Scientist: The target is chromosome partitioning protein ParA, from endosymbiont GvMRE of Glomus versiforme.

Target sequence: MSRLVMPLTKIVITGNKGGTGKTTIAALLAEYLNHQNKKVQLIDTDPNQALQAWVNNCLQEKRPVSSPPPVDYQITDTAGVSGGYLTHIKQANIILVPFVPHYVDLQVIIPWFQSLPKEQQNKVYFLPNRYQKTKEQREGLNQLNETRRDMKAGTVLSPLSQRPALYGSLLNGSPANFFSQKESPQAQEVFQQLFKHYEKNH

Starting minibinder: SEETIRQTRQLLKEIKEKIGDDEFYKEVVENLEKLLKEAIDTGDATLLFQTFLPAVNAFMEVFGYSNEEIIETQKELTQ

Every structure and outcome here is computed, and none is confirmed by experiment.

In the first trial, does K75R leave the binder binding better or worse?

Colleague: Neither; predicted binding is about equal. Binder position 75, in helix 4, makes no steady target contact as lysine or arginine, and the charge is conserved. The starting design remains the parent.

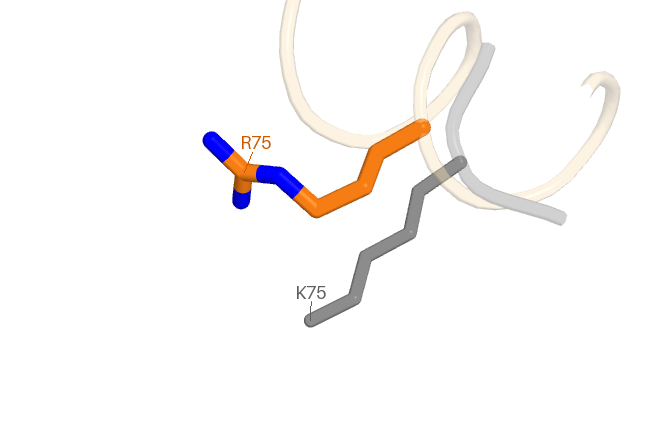
K75R, with no target residue close enough to draw; close-ups show old side chains in gray, new ones in orange and target residues in blue. The close-ups each come from a single predicted structure, whose polar contacts are dashed; some don't hold up in repeat predictions, and the text doesn't count them.

Scientist: How does Q50V stack up against the parent?

Colleague: Roughly level in the predictions, so it isn't kept. Like Gln50 in binder helix 3, valine packs against target Val108 and hydrogen-bonds to target Asn16. That bond uses the binder's backbone, so it needs no glutamine side chain.

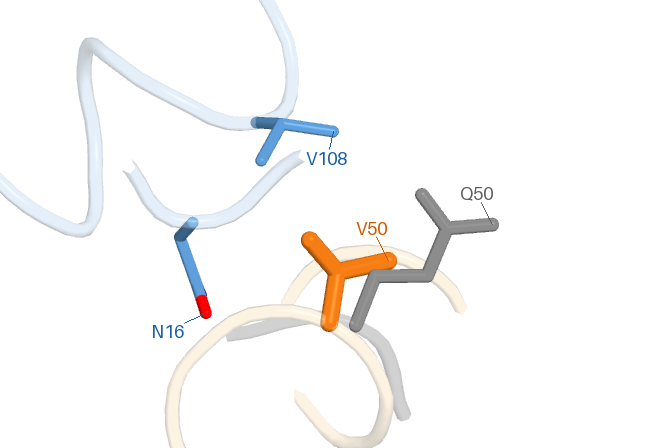
Q50V with target Asn16 and Val108.

Scientist: Is the A58K variant a weaker or stronger partner?

Colleague: Much weaker, the predictions suggest. Ala58, in binder helix 3, rests against target Tyr85 and Leu86, whereas the lysine variant has no reliable placement. A long, charged side chain probably fits poorly against these largely nonpolar neighbours.

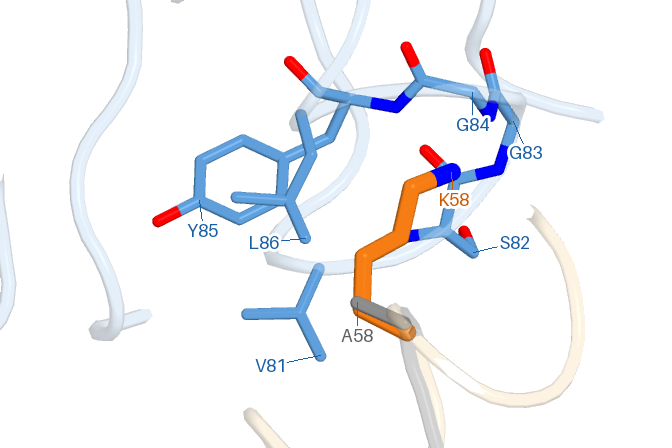
A58K laid onto the parent's pose, with target Val81 through Leu86.

Scientist: Does E61F improve affinity?

Colleague: No, predicted affinity drops. Glu61, in binder helix 3, only grazes target Val81 through Gly84. Phenylalanine packs against target Gly83, but binder Tyr25 loses its contact with target Leu86. The ring may be a poor match for this stretch of small residues.

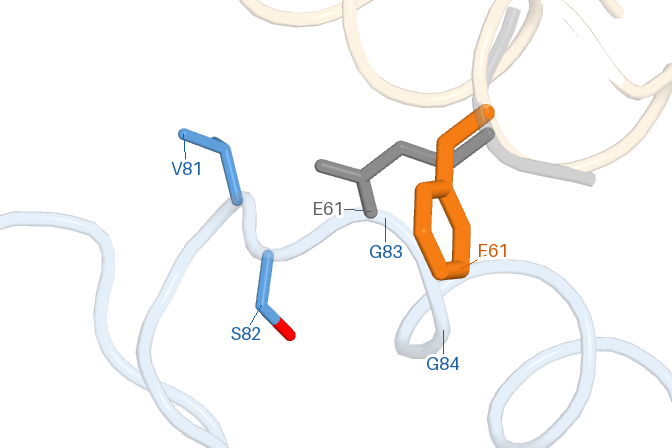
E61F with target Val81, Ser82, Gly83 and Gly84.

Scientist: Tell me whether L35W makes binding better or worse.

Colleague: Far worse, as modelled. Leu35, in binder helix 2, touches target Pro111 and Ser115, while tryptophan keeps only Pro111. Both side chains are hydrophobic, so the likely problem is the size and shape of the rigid double ring.

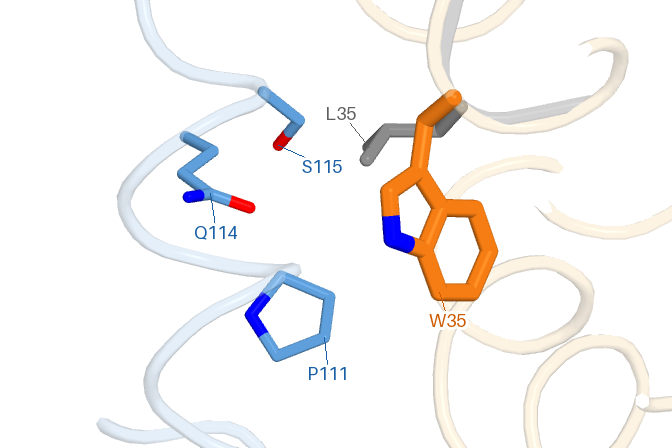
L35W with target Pro111, Gln114 and Ser115.

Scientist: How does E27Y compare with the parent?

Colleague: Far behind on predicted binding. Glu27, in binder helix 2, lies against target Pro117 and hydrogen-bonds to the backbone of target Lys118. Tyrosine leaves the binding arrangement uncertain, so aromatic bulk is only a possible explanation.

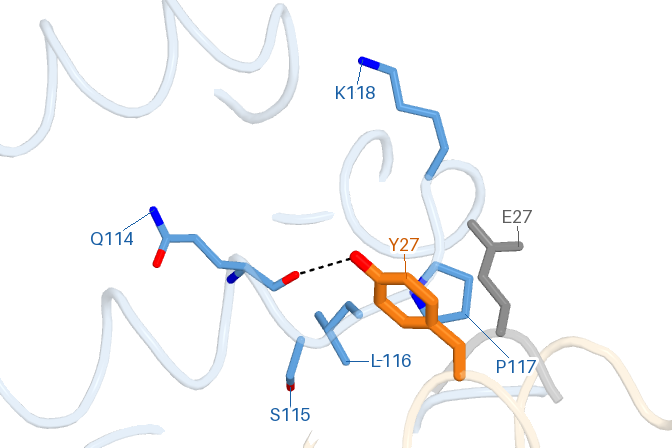
E27Y with target Gln114 through Lys118.

Scientist: Is E27M a weaker or stronger partner?

Colleague: Weaker, by prediction. Methionine keeps the contact with target Pro117 but loses the bond to Lys118, and a new bond from binder Glu61 to the target's Gly84 backbone doesn't compensate. Position 27 may prefer a polar tip.

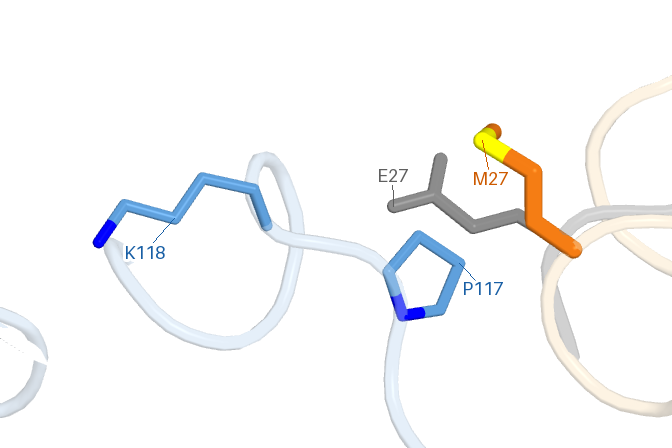
E27M with target Pro117 and Lys118.

Scientist: Does affinity rise with E27Q?

Colleague: No, computed affinity is steady, and Glu27 stays. Glutamine also touches target Pro117 without bonding to Lys118, so neither that bond nor the negative charge seems essential. A polar side chain of glutamate's shape may be enough.

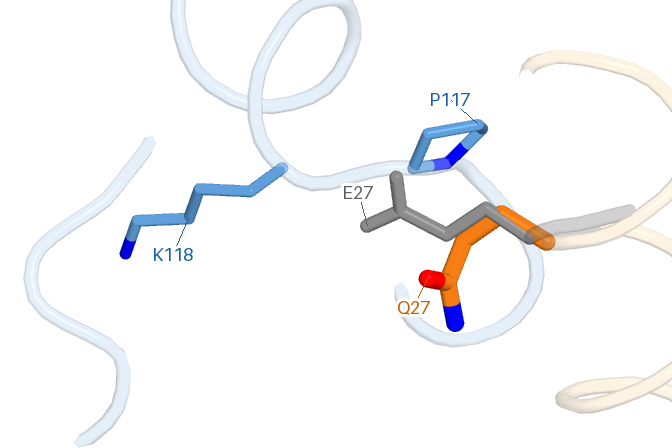
E27Q with target Pro117 and Lys118.

Scientist: Is binding better or worse with E27P?

Colleague: Much worse in the predictions, with no dependable binding arrangement. Proline lacks a backbone amide hydrogen and tends to disrupt helices, so it may distort the part of binder helix 2 that meets target Pro117 and Lys118.

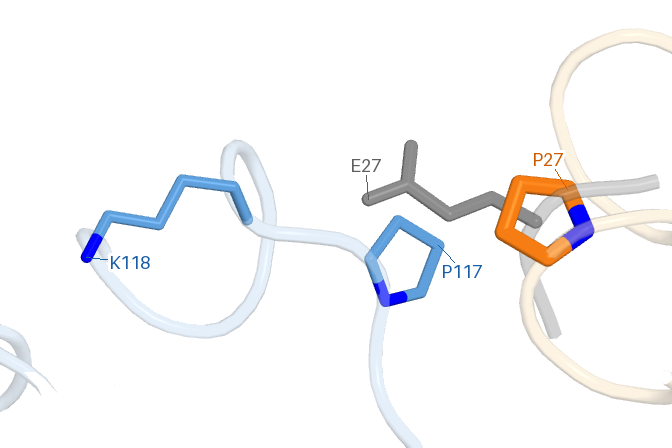
E27P with target Pro117 and Lys118.

Scientist: Where does F52L stand against the parent?

Colleague: Ahead on predicted binding, and it becomes the new parent. Position 52, in binder helix 3, has no steady target contact before or after, though binder Glu61 now packs against target Ser82. The smaller side chain may adjust the binder's own packing, but the contacts don't establish why it helps.

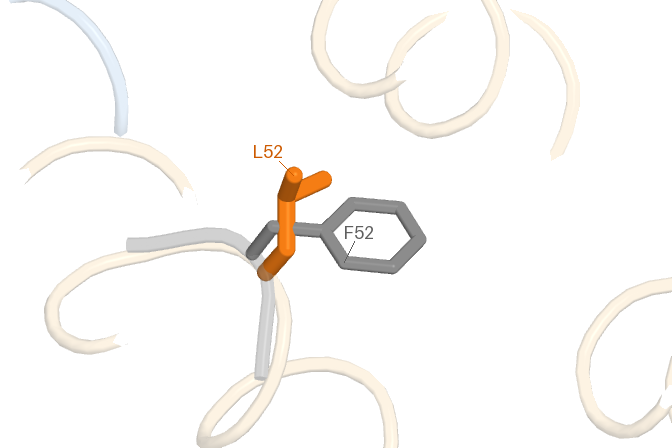
F52L, with no target residue close enough to draw.

Scientist: Does V28I make that parent a weaker or stronger partner?

Colleague: Apparently neither, as modelled, so Val28 stays in binder helix 2. Both branched side chains rest on target Pro117. Binder Val62 gains contact with target Leu86, while binder Gln50 loses its bond to Asn16 and binder Glu61 leaves Ser82. Those changes may offset each other.

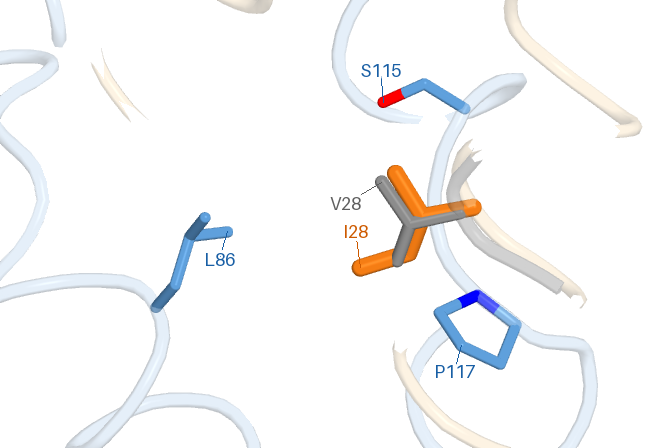
V28I with target Leu86, Ser115 and Pro117.

Scientist: Does A45S improve affinity?

Colleague: No, predicted affinity holds steady, and the parent is unchanged. Neither residue at position 45, in binder helix 3, touches the target consistently, so the added hydroxyl has no evident partner there.

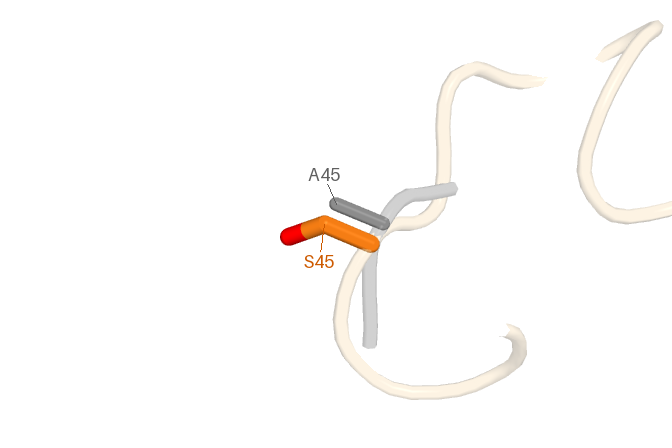
A45S, with no target residue close enough to draw.

Scientist: Tell me whether F59Y leaves binding better or worse.

Colleague: Far better, by prediction, and it joins F52L in the parent. Phe59, in binder helix 3, packs against target Leu86, yet tyrosine makes no steady target contact. The binder shifts on the target: its Leu32 gains contact with target Ser115, its Leu35 with Gln114, and its Thr46 with Gln107. Meanwhile its Phe24 leaves target Ile89, its Thr51 leaves Pro111, and its Gln50 loses the bond to Asn16. The hydroxyl may favor this new seating, making the benefit indirect.

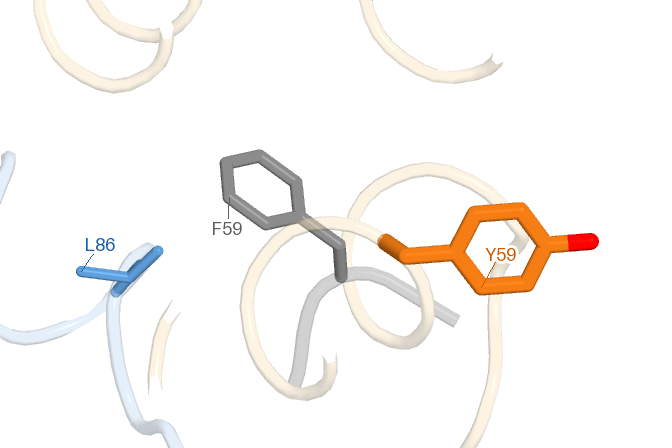
F59Y with target Leu86.

Scientist: How does V28I stack up on this new parent?

Colleague: Roughly level again in the predictions, and it isn't kept. Valine touches target Pro117, and isoleucine also reaches Leu86, but binder Tyr25 loses its own contact with Leu86. The extra carbon seems to trade one contact for another.

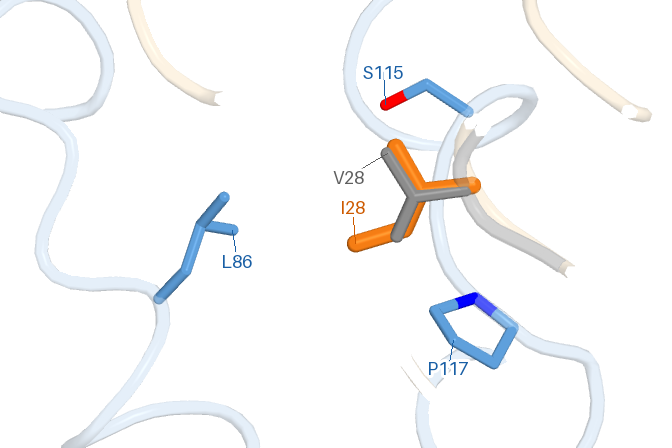
V28I with target Leu86, Ser115 and Pro117.

Scientist: Is the E61W variant weaker or stronger?

Colleague: Much weaker, as computed. In the shifted pose, binder Glu61 packs along target Gly84, Tyr85 and Leu86, and hydrogen-bonds to the backbone of Tyr85, Leu86 and Thr87. Tryptophan manages only contacts with Gly84 and Thr87, including a bond to the latter, and binder Asn57 loses its bond to the target's Val81 backbone. A carboxylate can accept hydrogen bonds from several backbone amides, which an aromatic ring cannot match. That probably explains the loss.

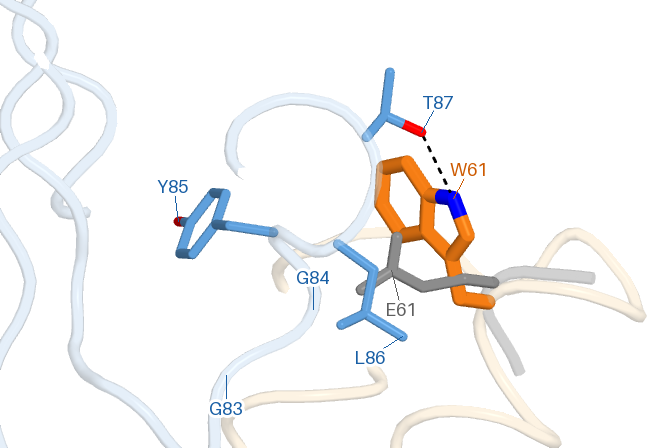
E61W with target Gly83 through Thr87.

Scientist: Does N67T raise affinity?

Colleague: No, modelled affinity is about the same, so Asn67 stays in binder helix 4. It bonds to the target's Gly83 backbone and touches Tyr85, whereas threonine packs against target Pro47. Binder Ile71 also loses contact with Gly83. The new packing may make up for these losses.

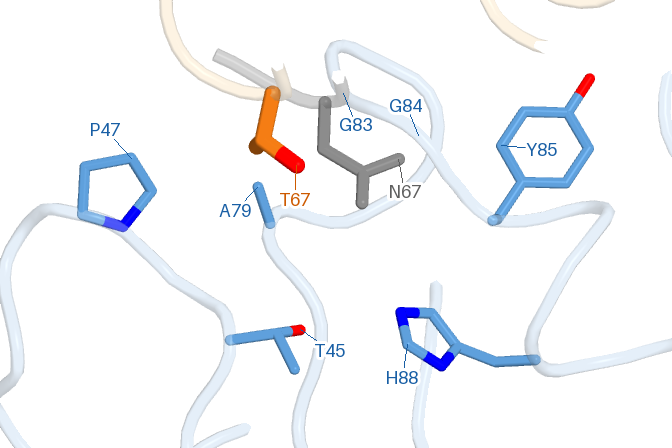
N67T with nearby target residues, including Pro47, Gly83 and Tyr85.

Scientist: Does F24Y leave binding better or worse?

Colleague: Neither; predicted binding is about equal, so Phe24 stays in binder helix 2. Both rings sit among target Leu86, Lys90, Pro117 and Gln120, and tyrosine adds hydrogen bonds to the backbone of Leu86 and Lys90. These may only repay the cost of taking its hydroxyl out of water.

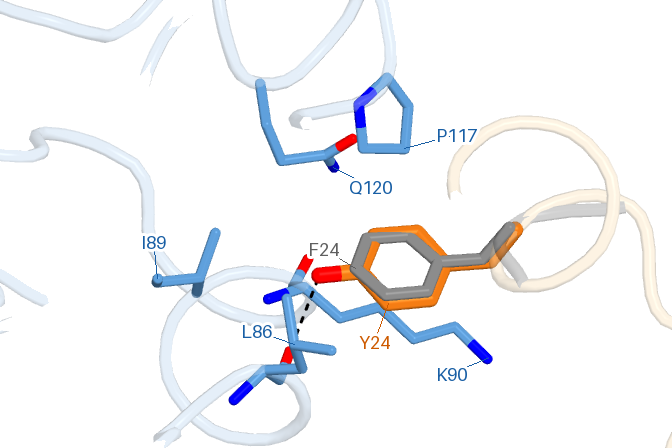
F24Y with target Leu86, Ile89, Lys90, Pro117 and Gln120.

Scientist: How does L47M compare with the parent?

Colleague: Behind it on predicted binding. Leu47, in binder helix 3, rests on target Pro111, but methionine makes no steady contact. Binder Thr46 leaves target Gln107, binder Ile71 leaves Gly83, and binder Asn57 swaps its bond to Val81 for packing against Ser82 and Gly83. Branched leucine may hold this spot more firmly than flexible methionine.

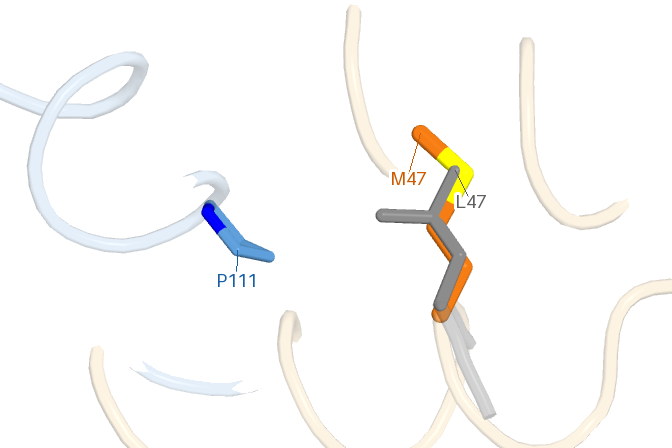
L47M with target Pro111.

Scientist: Which design is best overall, then?

Colleague: The F52L/F59Y variant, which has a confidently modelled interface and is predicted to bind far better than the starting design.

Final sequence: SEETIRQTRQLLKEIKEKIGDDEFYKEVVENLEKLLKEAIDTGDATLLFQTLLPAVNAYMEVFGYSNEEIIETQKELTQ

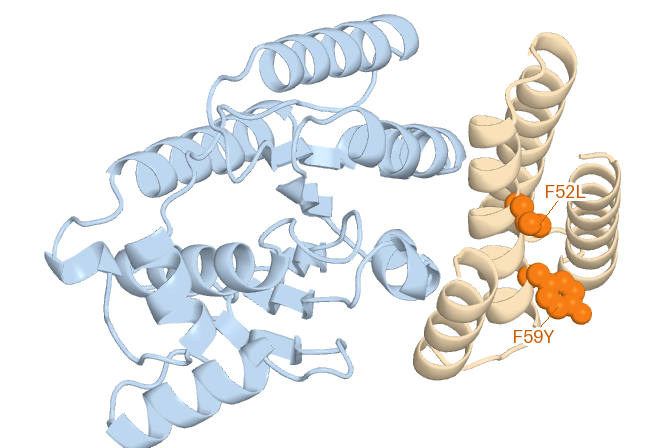
The final complex, with the target in pale blue, the binder in pale orange and the side chains changed by F52L/F59Y as orange spheres.

Scientist: What does this target want from a binder?

Colleague: The predictions favor an aromatic ring at binder position 24, between target Leu86 and Pro117, and valine or isoleucine at 28 against Pro117. They favor leucines at binder positions 35 and 47 on target Pro111, and glutamate or glutamine at 27. Binder Glu61 suits the backbone of target Tyr85 through Thr87, while binder Asn57 and helix 4 cover the neighbouring stretch around Gly83. Leu52 and Tyr59 in the binder appear to help without steadily touching the target.

In the binder, the predictions argue against aromatics at 61, tryptophan at 35, methionine at 47, and tyrosine, methionine or proline at 27. They also disfavor lysine at 58, though that comparison comes from the earlier pose. Extra contacts or hydrogen bonds alone don't ensure better predicted binding.